User: The target is the Retrotransposon Copia-like N-terminal domain-containing protein from Gossypium stocksii: MTVKLDEKSFFQWQQHVRLIVEGSKLLGFLDGTLPTPSRFVAAPDGTLTSNPDASMFVQQDKLLVSWLLSTISTSLLSCFTIAKTAYDVWTIVNWLFAASTSTKVSRVRHELHSVQKGEVSV

The starting minibinder is: SYKEAMNMIYLDLLEHYEEYAKKHPKEGLLYLTELYESAKKAYARGQIDKETVDAIRKVLKKFA

A model of the two together, with the target as the first chain:
Amino acid sequence: MTVKLDEKSFFQWQQHVRLIVEGSKLLGFLDGTLPTPSRFVAAPDGTLTSNPDASMFVQQDKLLVSWLLSTISTSLLSCFTIAKTAYDVWTIVNWLFAASTSTKVSRVRHELHSVQKGEVSV
Amino acid sequence: SYKEAMNMIYLDLLEHYEEYAKKHPKEGLLYLTELYESAKKAYARGQIDKETVDAIRKVLKKFA
């Protein structure tokens, strides 16, 4: 059963996500410790060929993005419109909830809304 | 483990897309179809169990 991320559930949500991904390379997508594979690798004959690890990395990253966003309540989704990677989603969540005070979260949401409104015709 | 995590992620997404499809059948069917195609590739790579693919297919048939 997946815990949904909202203003009251951050620690439970974070713990749930970590329990699923901890002890596997999936955690490295979230915290940025898994290096992005090169698009090309040298074959035994010295020529450059497409690296299938890069394709697999992108597929796994897209899966993680889809999954993380599906666990975020509708009220918070607007904070993630700029997120392209699982690292982006994880970074934004931790930034939103880095302080234990709701004041910091409210200020960040206000700043993000101001930027988004300025970019979109009112 | 990695495989266990991948199975759980696919099944969580399946639950989410099934709920969405109940309210938005056409859009939900597109999400379920994409999930199924992704799951077949993941299974072929040994990343998830056959049971996970089968669960997705079963739900997809409800809306197809």

Every structure and outcome here comes from comparing computed models of the interface, not from measurement.

The first design carries L13V and R45E. Binder L13 rests on target S66 and W67, and binder R45 hydrogen-bonds to target Q59. If these were the only differences, would binding remain the same?

Reply: No, it is predicted to fall sharply, so the start remains the incumbent. V13 keeps the same partners, while E45 trades the bond for contact with target M56. New contacts from binder Y17, S38 and K41 don't compensate, and neither mutation can be blamed alone.

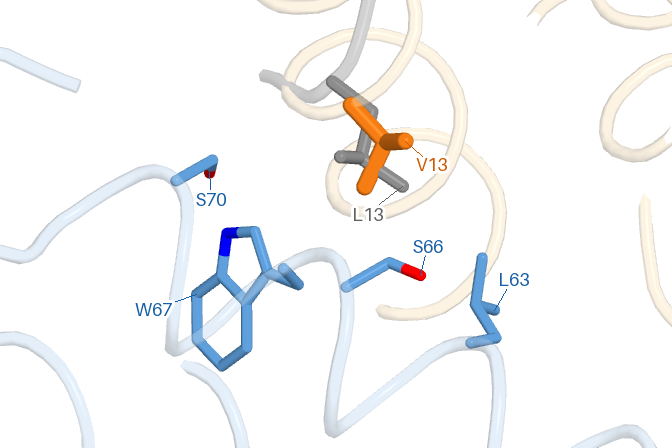
L13V beside target L63, S66, W67 and S70, with the old side chain gray, the new orange and target residues blue. Only one of the repeated predictions is pictured each time, with dashes for its possible hydrogen bonds; the description keeps to bonds found in a majority of the models.

User: How does L13F, at that same contact with target S66 and W67, alter recognition?

Reply: Predicted recognition worsens greatly, and no reliable binding arrangement emerges. A rigid ring may be too bulky where leucine fits.

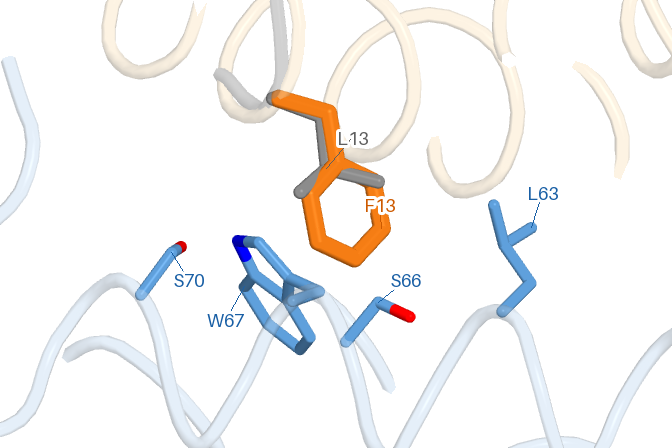
L13F overlaid on the earlier pose, near target L63, S66, W67 and S70.

User: Binder I9 sits against target I20, L63 and W67. Is I9V harmful or helpful?

Reply: Very harmful, the predictions suggest. The binder can't be placed with confidence; losing a methyl group may leave this hydrophobic patch underfilled.

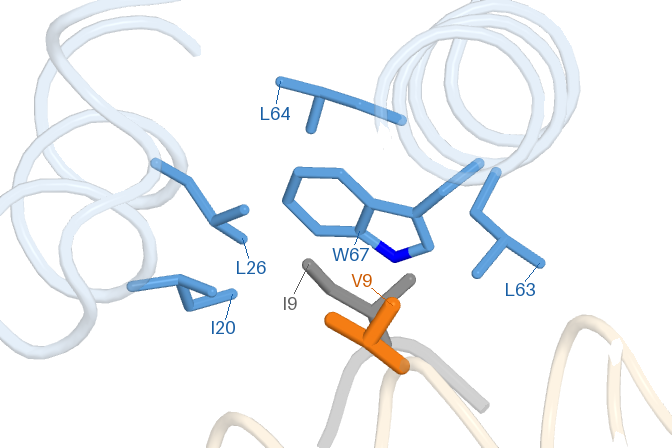
I9V among target I20, L26, L63, L64 and W67.

User: What impact does I9L, facing the same patch, have on binding strength?

Reply: Computed strength drops steeply, again without a dependable pose. Leucine matches isoleucine in size but branches differently, so shape probably matters too.

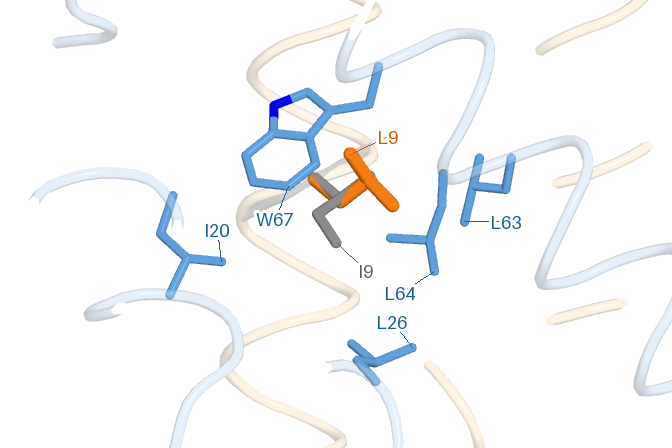
I9L overlaid on the earlier pose, among target I20, L63 and W67.

User: Binder A42 in helix 2 and K62 in helix 3 make no lasting target contact. Does A42S with K62E improve binding, or is it a liability?

Reply: It improves predicted binding, and this design becomes the incumbent. Binder S42 and S38 now hydrogen-bond to target Q59, and binder K41 leans on it, while E62 remains unengaged. A small hydroxyl plausibly suits the glutamine amide, though neither mutation is tested alone.

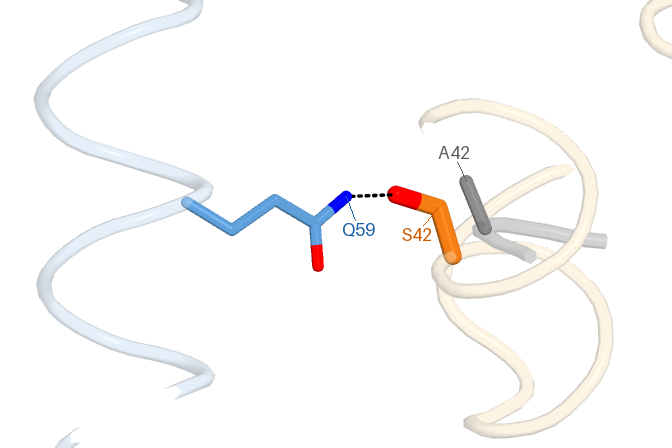
A42S beside target Q59.

User: Binder D12 hydrogen-bonds to target W67 and the backbone of target M1. With D12F as the only difference from the incumbent, would binding stay the same?

Reply: No, it is expected to weaken greatly. The pose becomes uncertain, perhaps because phenylalanine cannot accept those hydrogen bonds.

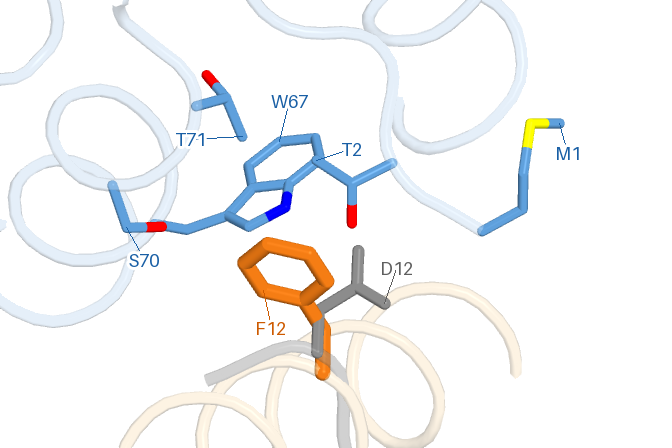
D12F near target M1, T2, W67, S70 and T71.

User: Binder Y2 lies against target S24, K25 and L26 and hydrogen-bonds to Q60. How does Y2Q alter recognition?

Reply: Modelled recognition is about unchanged, and the incumbent stays. Q2 keeps only target S24 and L26. Added packing, of binder D12 on target W67 and binder Q47 on target M56, may offset the losses.

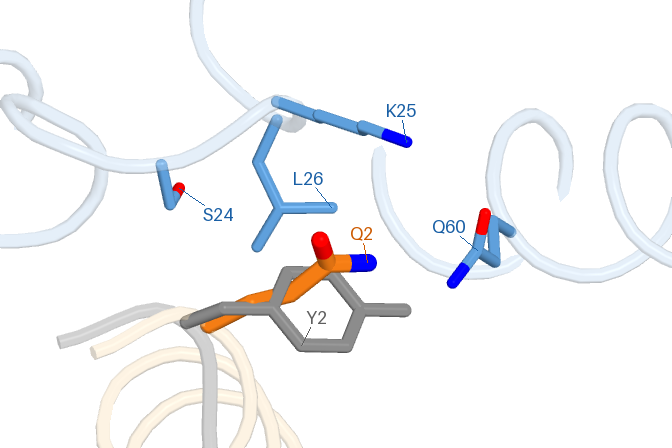
Y2Q beside target S24, K25, L26 and Q60.

User: Binder Q47, in a loop, grazes target M56 and Q60. Is Q47S harmful or helpful?

Reply: Harmful, by prediction. S47 makes no consistent contact, and target Q59 loses its bonds to binder S42 and the S38 backbone. The longer glutamine may help position the neighbouring helix.

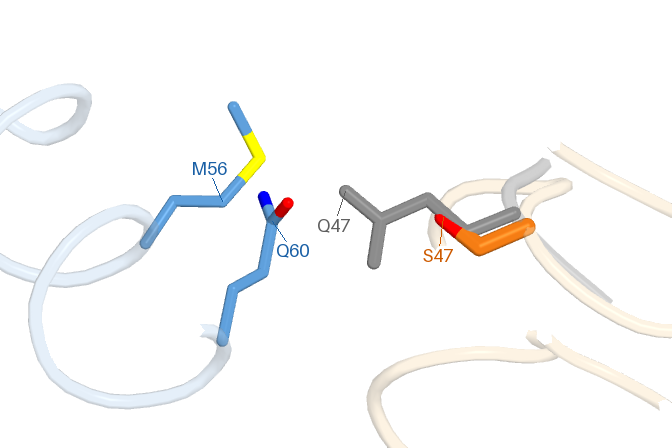
Q47S near target M56 and Q60.

User: Binder H16 touches target S70, while binder Y2 meets target S24, K25, L26 and Q60. Identify the impact of Y2K with H16W on binding strength.

Reply: Predicted strength decreases greatly. K2 retains only target S24, though W16 keeps target S70 and adds a bond to its backbone. Lost tyrosine contacts, tryptophan's bulk or both could be responsible.

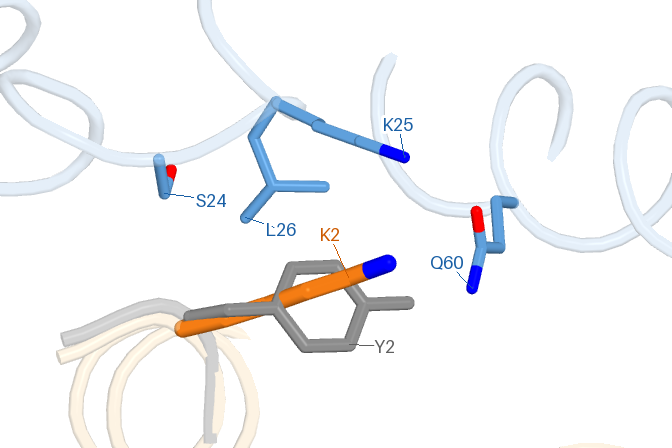
Y2K beside target S24, K25, L26 and Q60.

User: Binder K58, in helix 3, has no regular target partner. Is K58R an improvement or a liability?

Reply: Neither; it's neutral in the predictions and isn't kept. R58 also stays off the interface and preserves the positive charge, which probably explains why.

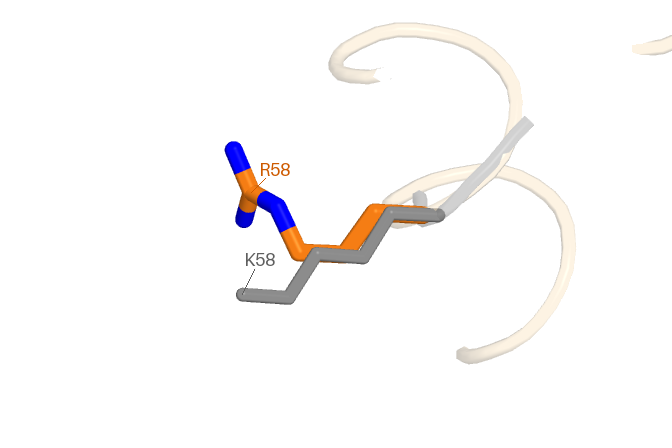
K58R, with no target residue close enough to draw.

User: Binder H16 meets target S70, and binder S38 bonds to target Q59 through both backbone and side chain. With only H16L and S38N changed, would binding remain the same?

Reply: No, modelled binding falls a long way. L16 only brushes target S70, N38 keeps just the backbone bond, and binder K41 leaves target Q59. Both sites lose contact, so either could contribute.

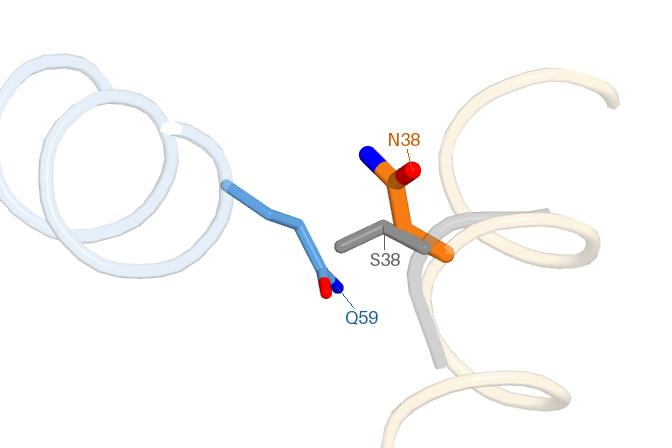
S38N beside target Q59.

User: How does H16I alone, at the contact with target S70, alter recognition?

Reply: It becomes much worse in the model. I16 still touches target S70, but binder L13 loses target L63 and binder K41 loses target Q59. Histidine's compact polar ring may suit this serine better than a hydrophobic side chain does.

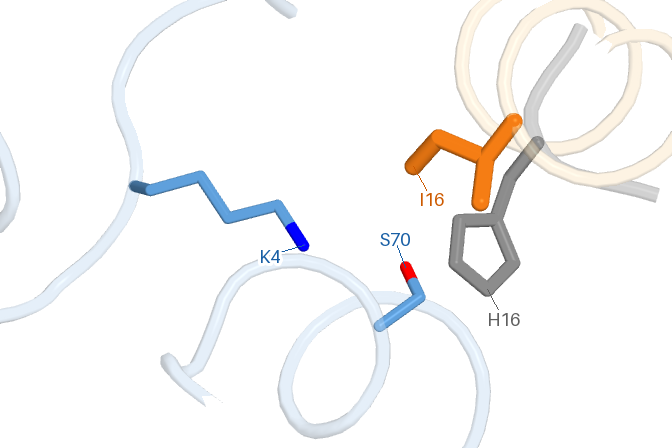
H16I near target K4 and S70.

User: Binder A5 nestles against target I20. Is A5M harmful or helpful?

Reply: It is predicted to be very harmful. M5 additionally reaches target G23 and S24, but binder Y2 and M6 lose target L26, and the bond to target Q60 disappears. The longer side chain seems to displace its neighbours.

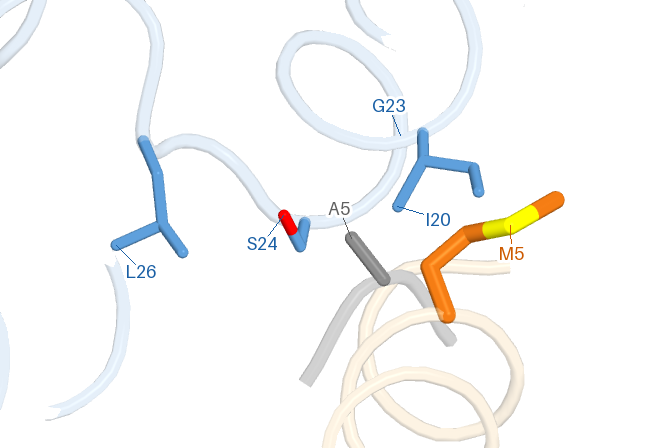
A5M among target I20, G23, S24 and L26.

User: Binder I9 contacts target I20, L63 and W67; binder R45 rests on target M56 and bonds to Q59. What do I9F and R45M together do to binding strength?

Reply: Computed strength falls sharply, with no trustworthy pose. Phenylalanine may overfill the patch and methionine lacks arginine's hydrogen-bond donors, but their effects can't be separated.

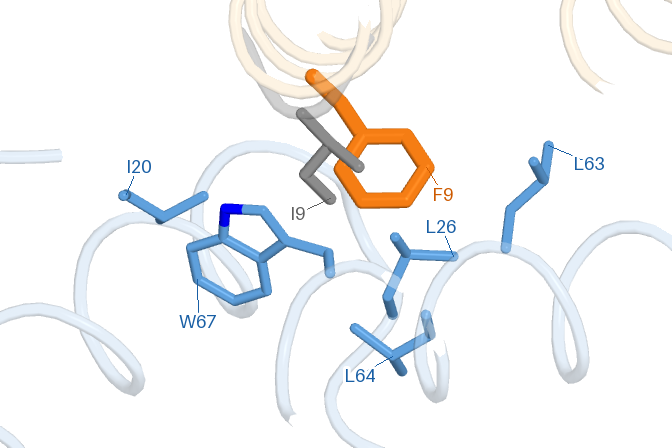
I9F among target I20, L26, L63, L64 and W67.

User: On the present incumbent, does I9V, facing target I20, L63 and W67, improve binding, or is it a liability?

Reply: It's a large predicted liability. V9 contacts target L63, L64 and W67, but both it and binder A5 lose target I20. Valine appears too short to span the patch.

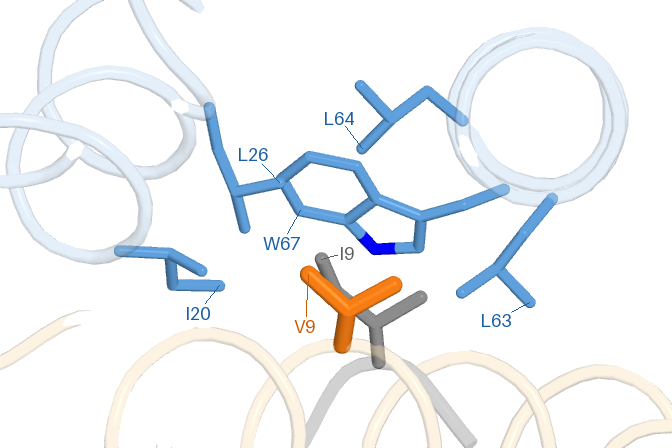
I9V among target I20, L26, L63, L64 and W67.

User: If D12V alone replaced the aspartate bonded to target M1 and W67, would binding stay the same?

Reply: No, a steep decrease is predicted, and the binder's placement is unclear. Since small valine fares like large phenylalanine, lost polar bonding is a likelier cause than bulk.

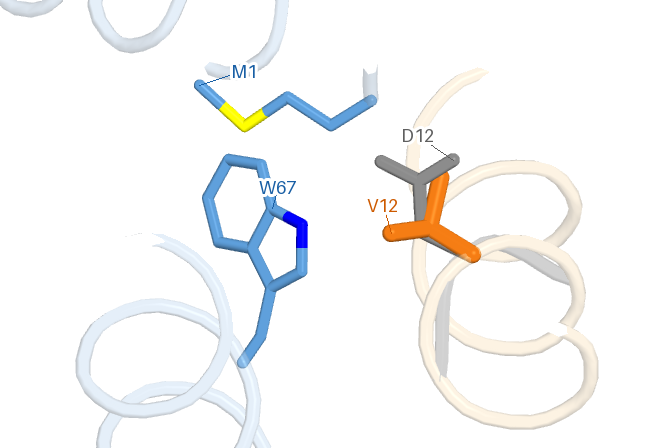
D12V overlaid on the earlier pose, near target M1 and W67.

User: Binder M8 lies against target I20. How does M8Y alter recognition?

Reply: Predicted recognition improves, making this the incumbent. Y8 still meets target I20, while binder D12 gains packing on target W67 and binder L13 loses target L63. Those shifts also occur in designs that don't improve, so the contacts don't explain the gain. The ring may simply cover the isoleucine better.

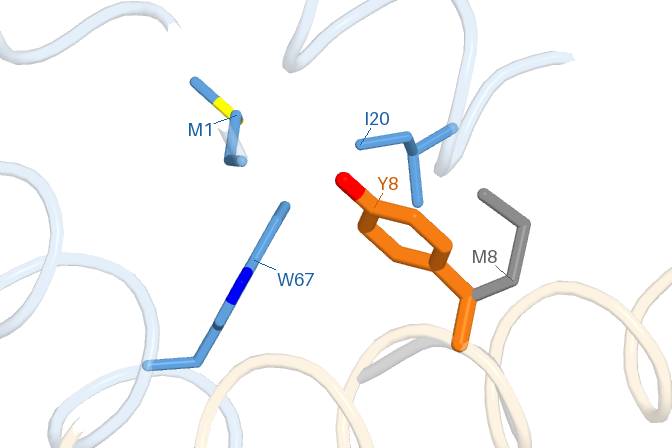
M8Y near target M1, I20 and W67.

User: Binder A5 touches target I20, and binder S42 bonds to target Q59. Is A5M with S42H harmful or helpful?

Reply: Strongly harmful, the model suggests. M5 leaves target I20 for G23 and S24, while H42 keeps the bond and adds packing on target Q59. A5M alone is already costly, so histidine's share is unclear.

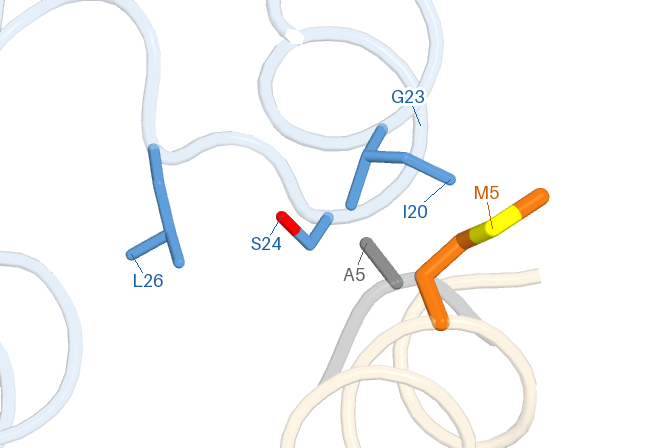
A5M among target I20, G23, S24 and L26.

User: Which design is best overall, and what does this target want from a binder?

Reply: The best carries M8Y, A42S and K62E, and is predicted to be far better than the start, with a confidently modelled interface: SYKEAMNYIYLDLLEHYEEYAKKHPKEGLLYLTELYESAKKSYARGQIDKETVDAIRKVLKEFA

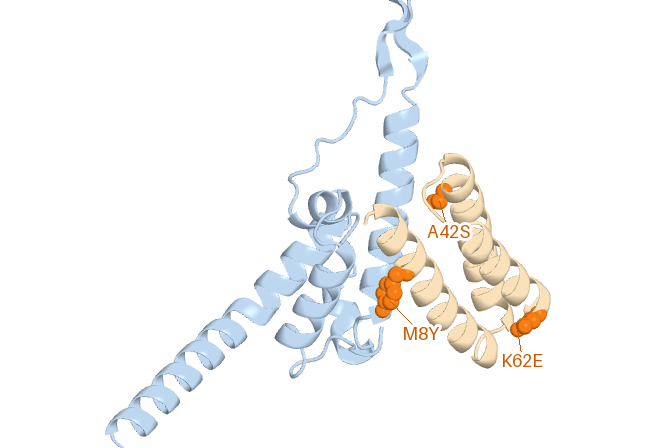
The final complex, with the target pale blue, the binder pale orange and the changed side chains as orange spheres.

The predictions favor a first helix closely fitted to target I20, L26, L63 and W67. On the binder, that means isoleucine at 9, leucine at 13, a small residue at 5 and tyrosine over methionine at 8, supported by M6 and Y10. Position 2 accepts tyrosine or glutamine.

Around that core they favor polar side chains: aspartate at 12 bonding to target M1 and W67, histidine at 16 against target S70, and binder S38, K41, S42 and R45 gathered around target Q59, with binder Q47 retained in the loop. They disfavor bulk at 5 or 13, reshaping position 9, and hydrophobic replacements at 12 or 16.